# Mutations in a minibinder against a bacterial acetyltransferase

The target is a bacterial GNAT family N-acetyltransferase.

Target sequence: MTGLPVLRHLETARLVLRPRLEGEASVYRQLWVERDPRVPARRRVDADDRPTVEDIAAQLRDEALAAGLTVLAVEVRGTGEVVGYCGLFAVHGRPPDEPELAYELLAAAHGRGYATEAAQAVVDWARENGYPRLWADVWDWNAASRRVLSKLGFTEVERQEPGPHGANITTVLELGARHPGQPGSGGRPTPSRIRP

Starting binder: MRLRIRISDDGGSSRDGYEIEILRELLRRVRKIGNSKDAKEEARELLHELFNIGWFRNYSELDSEEARKLSKEILSEIRKILFR

The predicted pose of the binder on its target:
């Protein structure tokens, strides 16, 4: 993909971030069940109850075969409870060294600072591993996620005109100079940040 | 409460044509993977591309039967390479 390291595992004070497992499919389906009605219908459980637990389990089996960045399970230390996902993934149409940050936690896990803790660890990892920039999209009405992104230092660069589902806000976090020898986001042969 | 998943589109009709063209190209690329020492890694990278387009990872977000069929065919071809 980019020659940069691929995030597979992180630990924080309270959390373990690691690859998602097929046996956790019901947790990830519960996220679909909990989604706000303002989220587009195709991203919520439909009239035929899709995606089913088995649909998600099948996807997780195939995800385990793939190379590259993907979101990670967020597991609580001590209990082993998986409460959602957090991680990075490459986005079609953006440079592959500028992945998107994504996270989603079960409602029962909200209000404990877990999203901020997980996402901060991912941001810190990306900074340490030569990623120049991270992206994140968020709905204008999603105040909780916007607060997390603000705490992490993401800033708004674009806002969609409001539609039936609200307005998407595109945010970015600059992480500094590229890793030496890595193609830059502009493709220029610029000096490395290693020398301040 | 809930965190945003990336895509914020308002429908899929113009995106359906775009998605189908990308999926057809992925299928052509998978079918051209030979028997080189790099074949399995190429297949894993194409699987990653399939997921990152958003079509396969978010199974019910594929509005088009044609797109869903193409995704399944791509996946079938990838699996043939990975498990030979």
């Amino acid at each position: 993909m980019t020659g940069l390291p691929v995030l597979r595992h992180l630990e924080t004070a309270r959390l373990v971030l690691r690859p998602r497992l097929e046996g956790e499919a019901s947790v990830y389906r519960q996220l679909w069940v909990e989604r706000d009605p303002r989220v587009p219908a195709r991203r919520r459980v439909d009239a035929d109850d899709r995606p089913t637990v088995e649909d998600i389990a099948a996807q997780l089996r195939d995800e385990a075969l793939a190379a590259g960045l993907t979101v990670l399970a967020v597991e609580v230390r001590g209990t082993g409870e998986v409460v959602g996902y957090c991680g990075l993934f490459a986005v079609h149409g953006r440079p592959p060294d500028e992945p998107e940050l994504a996270y989603e936690l079960l409602a029962a896990a909200h209000g404990r600072g877990y999203a901020t803790e997980a996402a901060q660890a991912v941001v810190d990892w990306a900074r340490e591993n030569g990623y120049p920039r991270l992206w994140a999209d968020v709905w204008d009405w999603n105040a909780a996620s916007r607060r997390v992104l603000s705490k992490l230092g993401f800033t708004e660069v674009e806002r969609q005109e409001p539609g039936p589902h609200g307005a998407n806000i595109t945010t970015v976090l600059e992480l500094g100079a590229r890793h030496p020898g890595q193609p830059g986001s502009g493709g220029r042969p610029t000096p490395s940040r290693i020398r301040p | 409460m809930r965190l945003r998943i990336r895509i914020s589109d308002d429908g899929g009709s113009s995106r359906d044509g775009y998605e189908i063209e990308i999926l057809r190209e992925l299928l052509r690329r998978v079918r051209k993977i030979g028997n080189s020492k790099d074949a399995k890694e190429e297949a894993r990278e194409l699987l990653h591309e399939l997921f990152n387009i958003g079509w396969f990872r978010n199974y019910s977000e594929l509005d088009s039967e044609e797109a869903r069929k193409l995704s399944k065919e791509i996946l079938s071809e990838i699996r043939k390479i990975l498990f030979r």

All structures and changes in binding described here are computed predictions, not measurements.

## Step 1: Arg2Ser/Arg57Ser

Arg2Ser/Arg57Ser is predicted to be neutral, so the starting design remains the incumbent. Ser2 gives up the arginine's contacts with target Arg35 and Asn142, while Ser57 retains a backbone hydrogen bond to target Gln59. Neither arginine seems essential, although the binder shifts and new contacts may compensate.

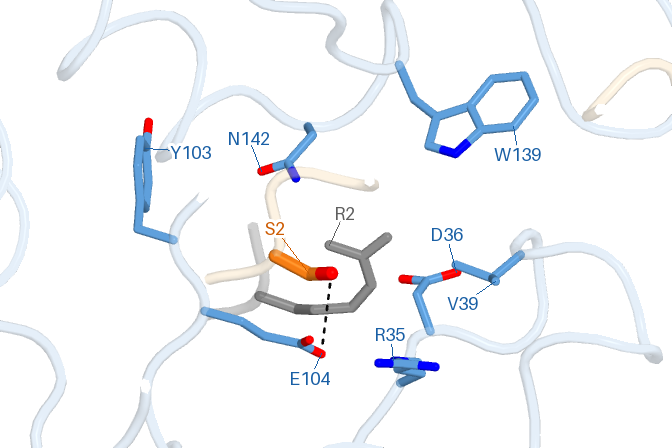
Arg2Ser near target Arg35 and Asn142, with the old side chain gray, the new one orange and target residues blue. Here and below, any dashes link polar atoms that lie close in one sampled model; the text counts only contacts that most of the models share.

## Step 2: Leu3Val/Ile22Val/Phe51Leu

The verdict on Leu3Val/Ile22Val/Phe51Leu is improved predicted binding, and all three are kept. Val3, in a loop, only grazes target Tyr103, where leucine packed. Val22 in helix 1 still meets target His92, and Leu51 in helix 2 retains target Asp62 and Glu63 but releases Ala66. Smaller side chains may let the binder settle differently, but the contacts do not clearly explain the gain.

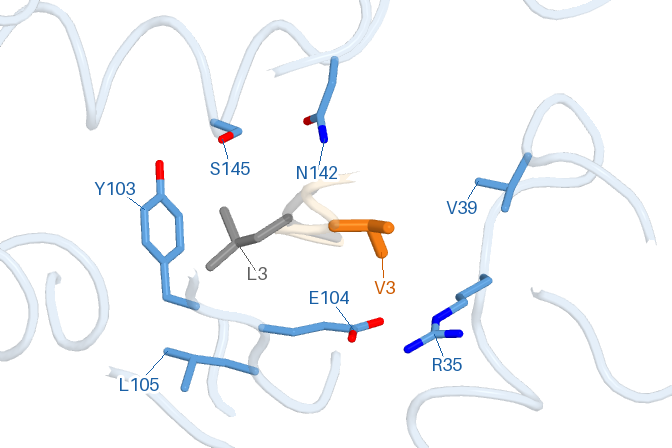
Leu3Val near target Tyr103, Asn142 and Ser145.

## Step 3: Val3Thr/Leu26Tyr/Leu75His

Against the incumbent, Val3Thr/Leu26Tyr/Leu75His loses on predicted affinity and is dropped. Thr3 makes only glancing contacts, and position 26 stays off the interface. In helix 3, His75 trades packing on target Asp62 for a hydrogen bond. The binder's N-terminus also leaves target His110, so the cause is ambiguous.

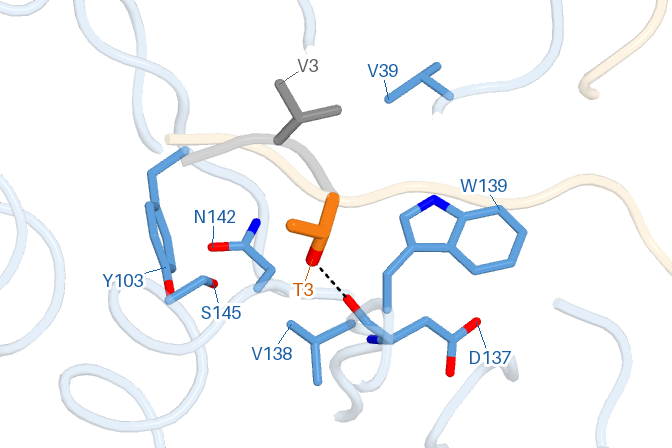
Val3Thr near target Tyr103, Trp139 and Asn142.

## Step 4: Ser60Gly/Glu61Gln

Taken as a pair, Ser60Gly/Glu61Gln appears to favor binding in the model and joins the incumbent. Glu61 only brushed target Arg42 and Arg50, whereas Gln61 lies against target Trp32, Arg50 and Pro51 and hydrogen-bonds to the Arg50 backbone. Binder Tyr59 also settles onto target Trp32 and Pro51. Glycine's flexibility and the neutral amide may together help this loop fit.

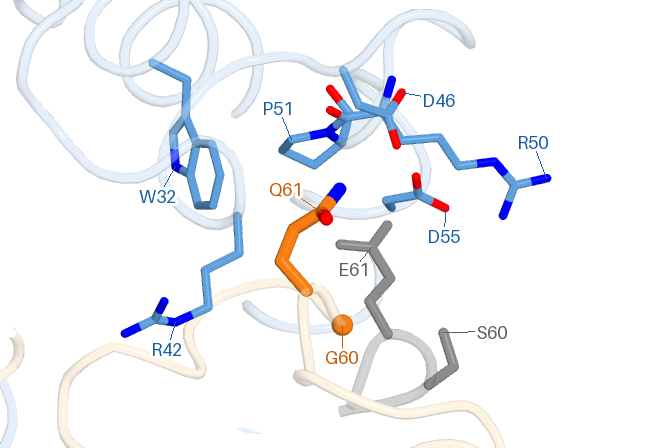
Ser60Gly/Glu61Gln near target Trp32, Arg50 and Pro51.

## Step 5: Arg2His/Asp63Ser

With Arg2His/Asp63Ser, predicted binding moves in neither direction, and the incumbent stands. His2 gains faint contacts with target Arg43, Glu100 and Glu104, while Ser63 loses a faint one with target Arg42. Both loop positions look peripheral.

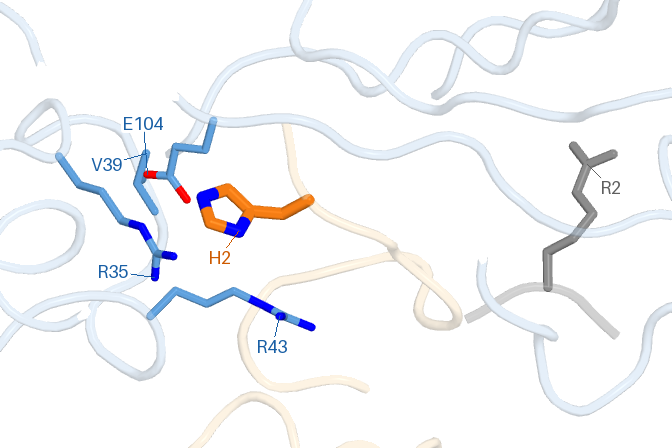
Arg2His near target Arg43 and Glu104, with the old binder overlaid on the new pose.

## Step 6: Arg2Lys/Leu51Ile/Tyr59Ile

Arg2Lys/Leu51Ile/Tyr59Ile registers a predicted loss and is discarded. Lys2 merely skims the surface. Ile51 keeps target Glu63 but loses Gln59 and Asp62. Ile59 forfeits the tyrosine's hydrogen bond to target Arg20 and its packing around target Trp32 and Pro51. Both isoleucines branch near the backbone and may fit these surfaces poorly.

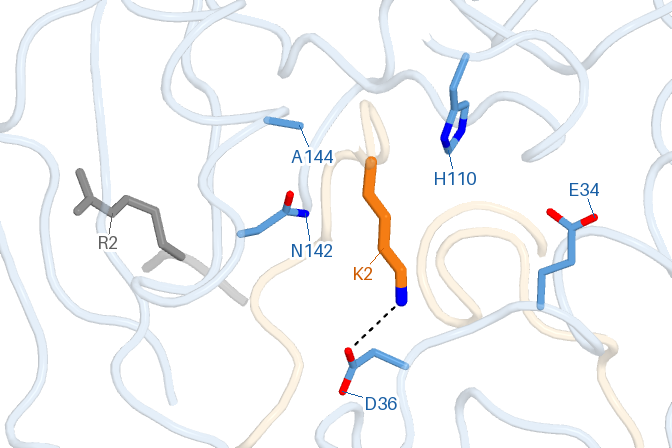
Arg2Lys near target Glu34, His110 and Asn142, with the old binder overlaid on the new pose.

## Step 7: Ser8Leu/Arg44Glu/Asn58Lys

The verdict on Ser8Leu/Arg44Glu/Asn58Lys is reduced predicted binding, so none is retained. Leu8 grazes target Arg42. In helix 2, Glu44 preserves the backbone pairing with target Ala67 but loses the hydrogen bond to the Leu65 backbone, as glutamate's side chain cannot donate one. Lys58 gains a salt bridge to target Glu100, but binder Tyr59 leaves its packing site and binder Asp9 loses its bridge to target Arg42, plausibly outweighing that gain.

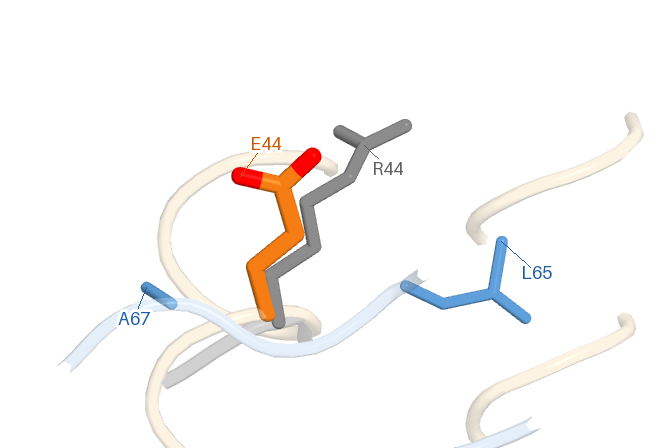
Arg44Glu beside target Leu65 and Ala67.

## Step 8: Glu45Asp/Arg79Asn

Against the incumbent, Glu45Asp/Arg79Asn falls short on predicted affinity and is set aside. Asp45 in helix 2 rests on target Met1, as glutamate did. In helix 3, the short, neutral Asn79 cannot replace arginine's salt bridge to target Asp62, a possible source of the loss.

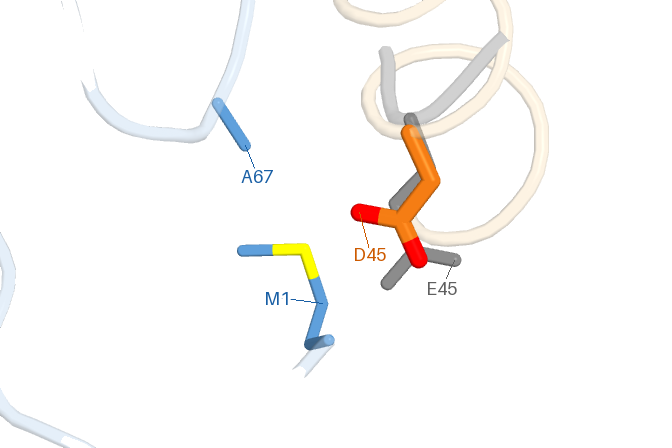
Glu45Asp near target Met1 and Ala67.

## Step 9: Ser8His/Phe56Asp/Asp63Trp

Taken together, Ser8His/Phe56Asp/Asp63Trp appears binding-neutral in the model and is not adopted. His8 now packs against target Arg43, and Asp56 adds a salt bridge to that arginine, where phenylalanine only packed. Trp63 makes no lasting contact. Exposed salt bridges compete with water, which may explain the absence of a gain.

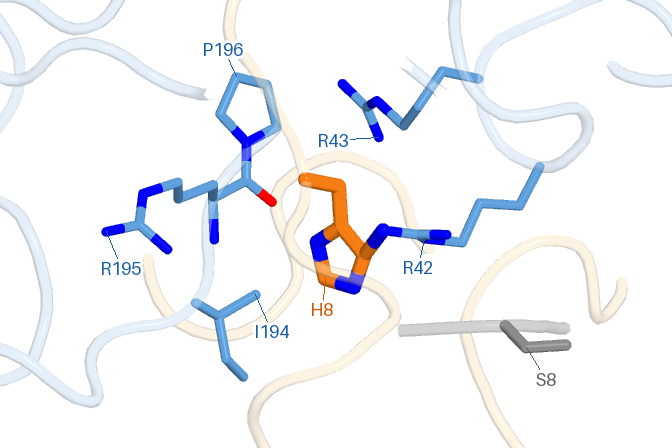
Ser8His near target Arg42 and Arg43, with the old binder overlaid on the new pose.

## Step 10: Glu45Ile/Leu75Lys

With Glu45Ile/Leu75Lys, predicted binding moves upward, and the variant becomes the incumbent. Ile45 keeps the contact with target Met1, now through a nonpolar side chain suited to methionine. Leu75 had been only brushing target Asp62, whereas Lys75 packs against it and forms a salt bridge. Either mutation, or both, could be responsible.

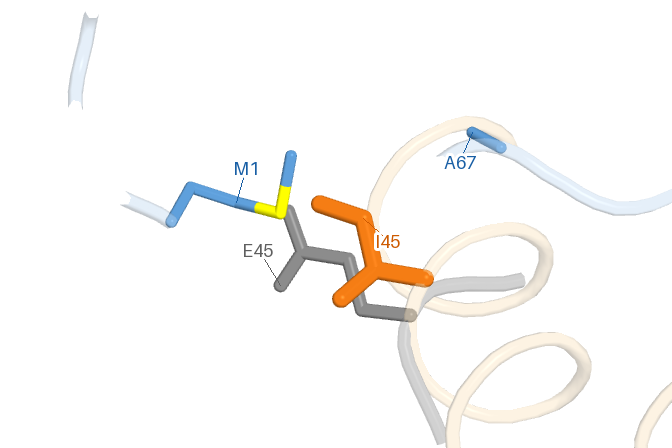
Glu45Ile near target Met1 and Ala67.

## Step 11: Asp9Glu/Arg57Gly

Asp9Glu/Arg57Gly comes out neutral in the prediction, leaving the incumbent in place. Glu9 loses the aspartate's salt bridges to target Arg42 and Arg43, and Gly57 replaces an arginine that had no stable contact. The bridges may be worth little, or new packing of binder Phe56 on target Tyr85 may offset them.

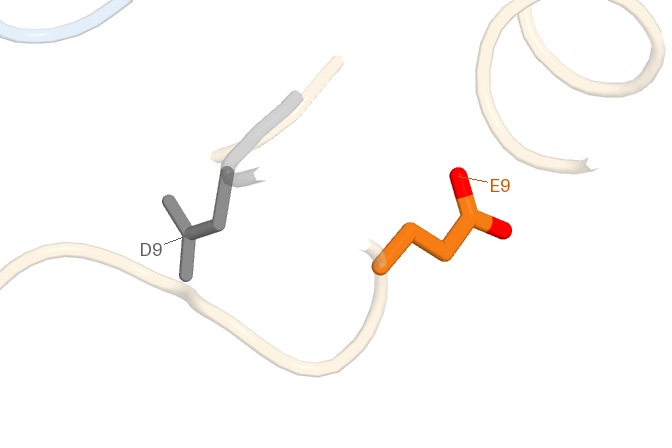
Asp9Glu, with the old binder overlaid on the new pose and no target residue close enough to draw.

## Step 12: Phe56Pro/Arg57Gly

The verdict on Phe56Pro/Arg57Gly is unchanged predicted binding, and it is not kept. Pro56 exchanges a marginal contact with target Arg43 for packing on Phe89, and the Gly57 backbone hydrogen-bonds to target Trp32. Tolerance of two helix-breaking residues suggests that this end of helix 2 need not stay regular.

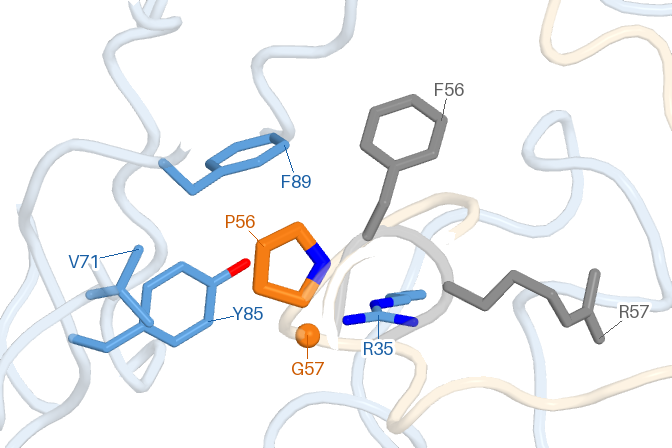
Phe56Pro/Arg57Gly near target Tyr85 and Phe89, with the old binder overlaid on the new pose.

## Step 13: Val3Tyr/Phe56Trp

Val3Tyr/Phe56Trp ties on predicted affinity with the incumbent, which stays. Like valine, Tyr3 finds no steady partner. Trp56 packs against target Phe89 and makes a backbone hydrogen bond to target Arg43, but binder Asp9 loses its bridge to that arginine. Contacts seem to be exchanged without net benefit.

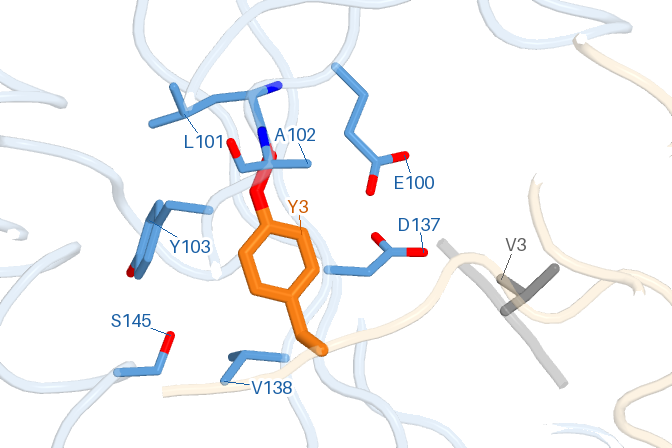
Val3Tyr near target Tyr103 and Val138, with the old binder overlaid on the new pose.

## Step 14: Val3Trp/Leu82Ala/Phe83Glu

As a set, Val3Trp/Leu82Ala/Phe83Glu appears to disfavor binding in the model and is rejected. Position 3 remains disengaged. In helix 3, Leu82 and Phe83 both covered target Leu65, and neither the small alanine nor the charged glutamate does so. Losing this hydrophobic patch is the likeliest explanation.

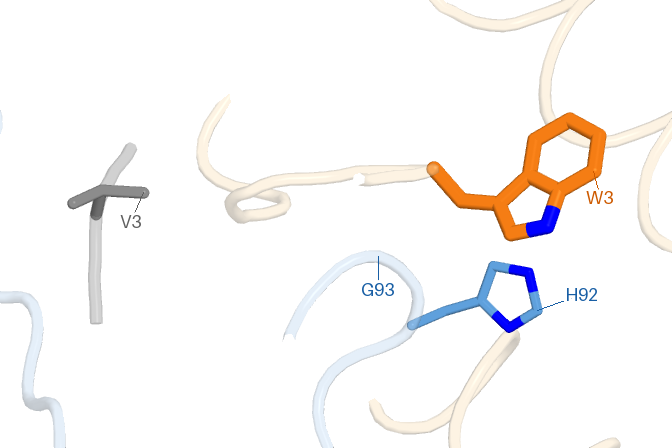
Val3Trp near target His92 and Gly93, with the old binder overlaid on the new pose.

## Step 15: Lys75Tyr/Arg79Asn

With Lys75Tyr/Arg79Asn, predicted binding moves sharply downward, and the incumbent is retained. Tyr75 packs against and hydrogen-bonds to target Asp62 but cannot form a salt bridge, while Asn79 loses arginine's light contacts with target Asp62 and Leu65. Removing both positive charges facing the aspartate may explain the large drop. Binder Arg44 also loses its hydrogen bond to the target Leu65 backbone.

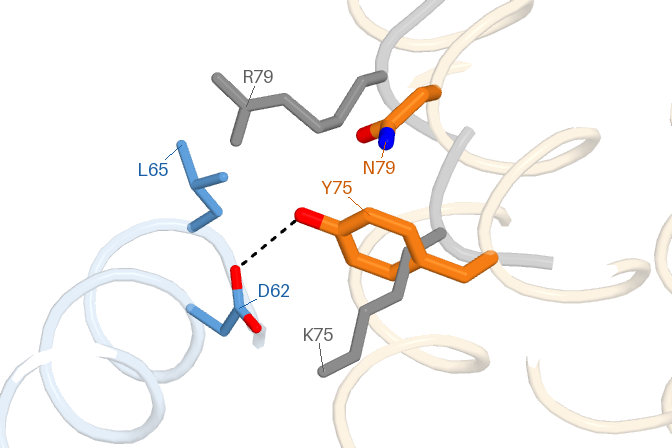
Lys75Tyr/Arg79Asn beside target Asp62 and Leu65.

## Step 16: Arg4Phe/Asp9Glu/Phe56Pro

Arg4Phe/Asp9Glu/Phe56Pro is predicted to be neutral and is not carried forward. Phe4 lies against target Tyr103, Glu104 and Ser145, where arginine had no firm contact. Glu9 again loses the bridges to target Arg42 and Arg43, and Pro56 touches only lightly. These gains and losses may cancel.

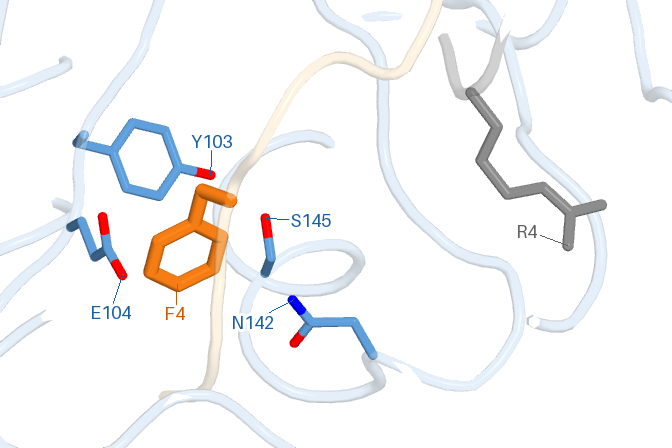
Arg4Phe near target Tyr103, Glu104 and Ser145, with the old binder overlaid on the new pose.

## The final design and what the target favors

The best design, from step 10, carries Leu3Val/Ile22Val/Glu45Ile/Phe51Leu/Ser60Gly/Glu61Gln/Leu75Lys. It is predicted to bind far better than the starting design, with a confidently modelled interface.

Final binder: MRVRIRISDDGGSSRDGYEIEVLRELLRRVRKIGNSKDAKEEARILLHELLNIGWFRNYGQLDSEEARKLSKEIKSEIRKILFR

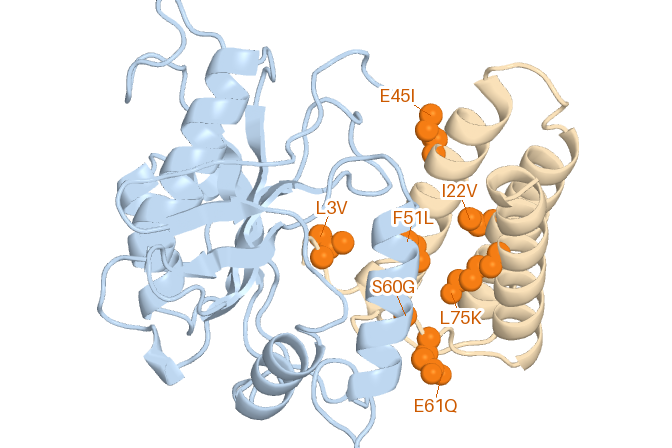
The final complex, with the target pale blue, the binder pale orange and side chains that differ from the start as orange spheres.

The predictions favor binder helices 2 and 3 gripping the target from Asp62 to Leu69, although no mutation was tested alone. Target Leu65 calls for large hydrophobic partners, here Leu47, Leu82 and Phe83. Target Asp62 favors nearby positive charge, here Lys75 with Arg79 retained. Binder Arg44 and His48 hydrogen-bond to the backbone of this stretch, and Leu51 covers target Asp62 and Glu63. Further out, the models favor nonpolar Ile45 on target Met1 and aromatic Tyr59 on target Trp32 and Pro51, followed in the binder loop by Gly60 and Gln61.

Binder positions 2, 56, 57 and 63 accept varied side chains, and extra contacts around target Arg43 bring no clear predicted benefit. The predictions argue against small or charged residues at binder positions 82 and 83, glutamate at 44, the isoleucine pair at 51 and 59, and removal of the positive charges facing target Asp62.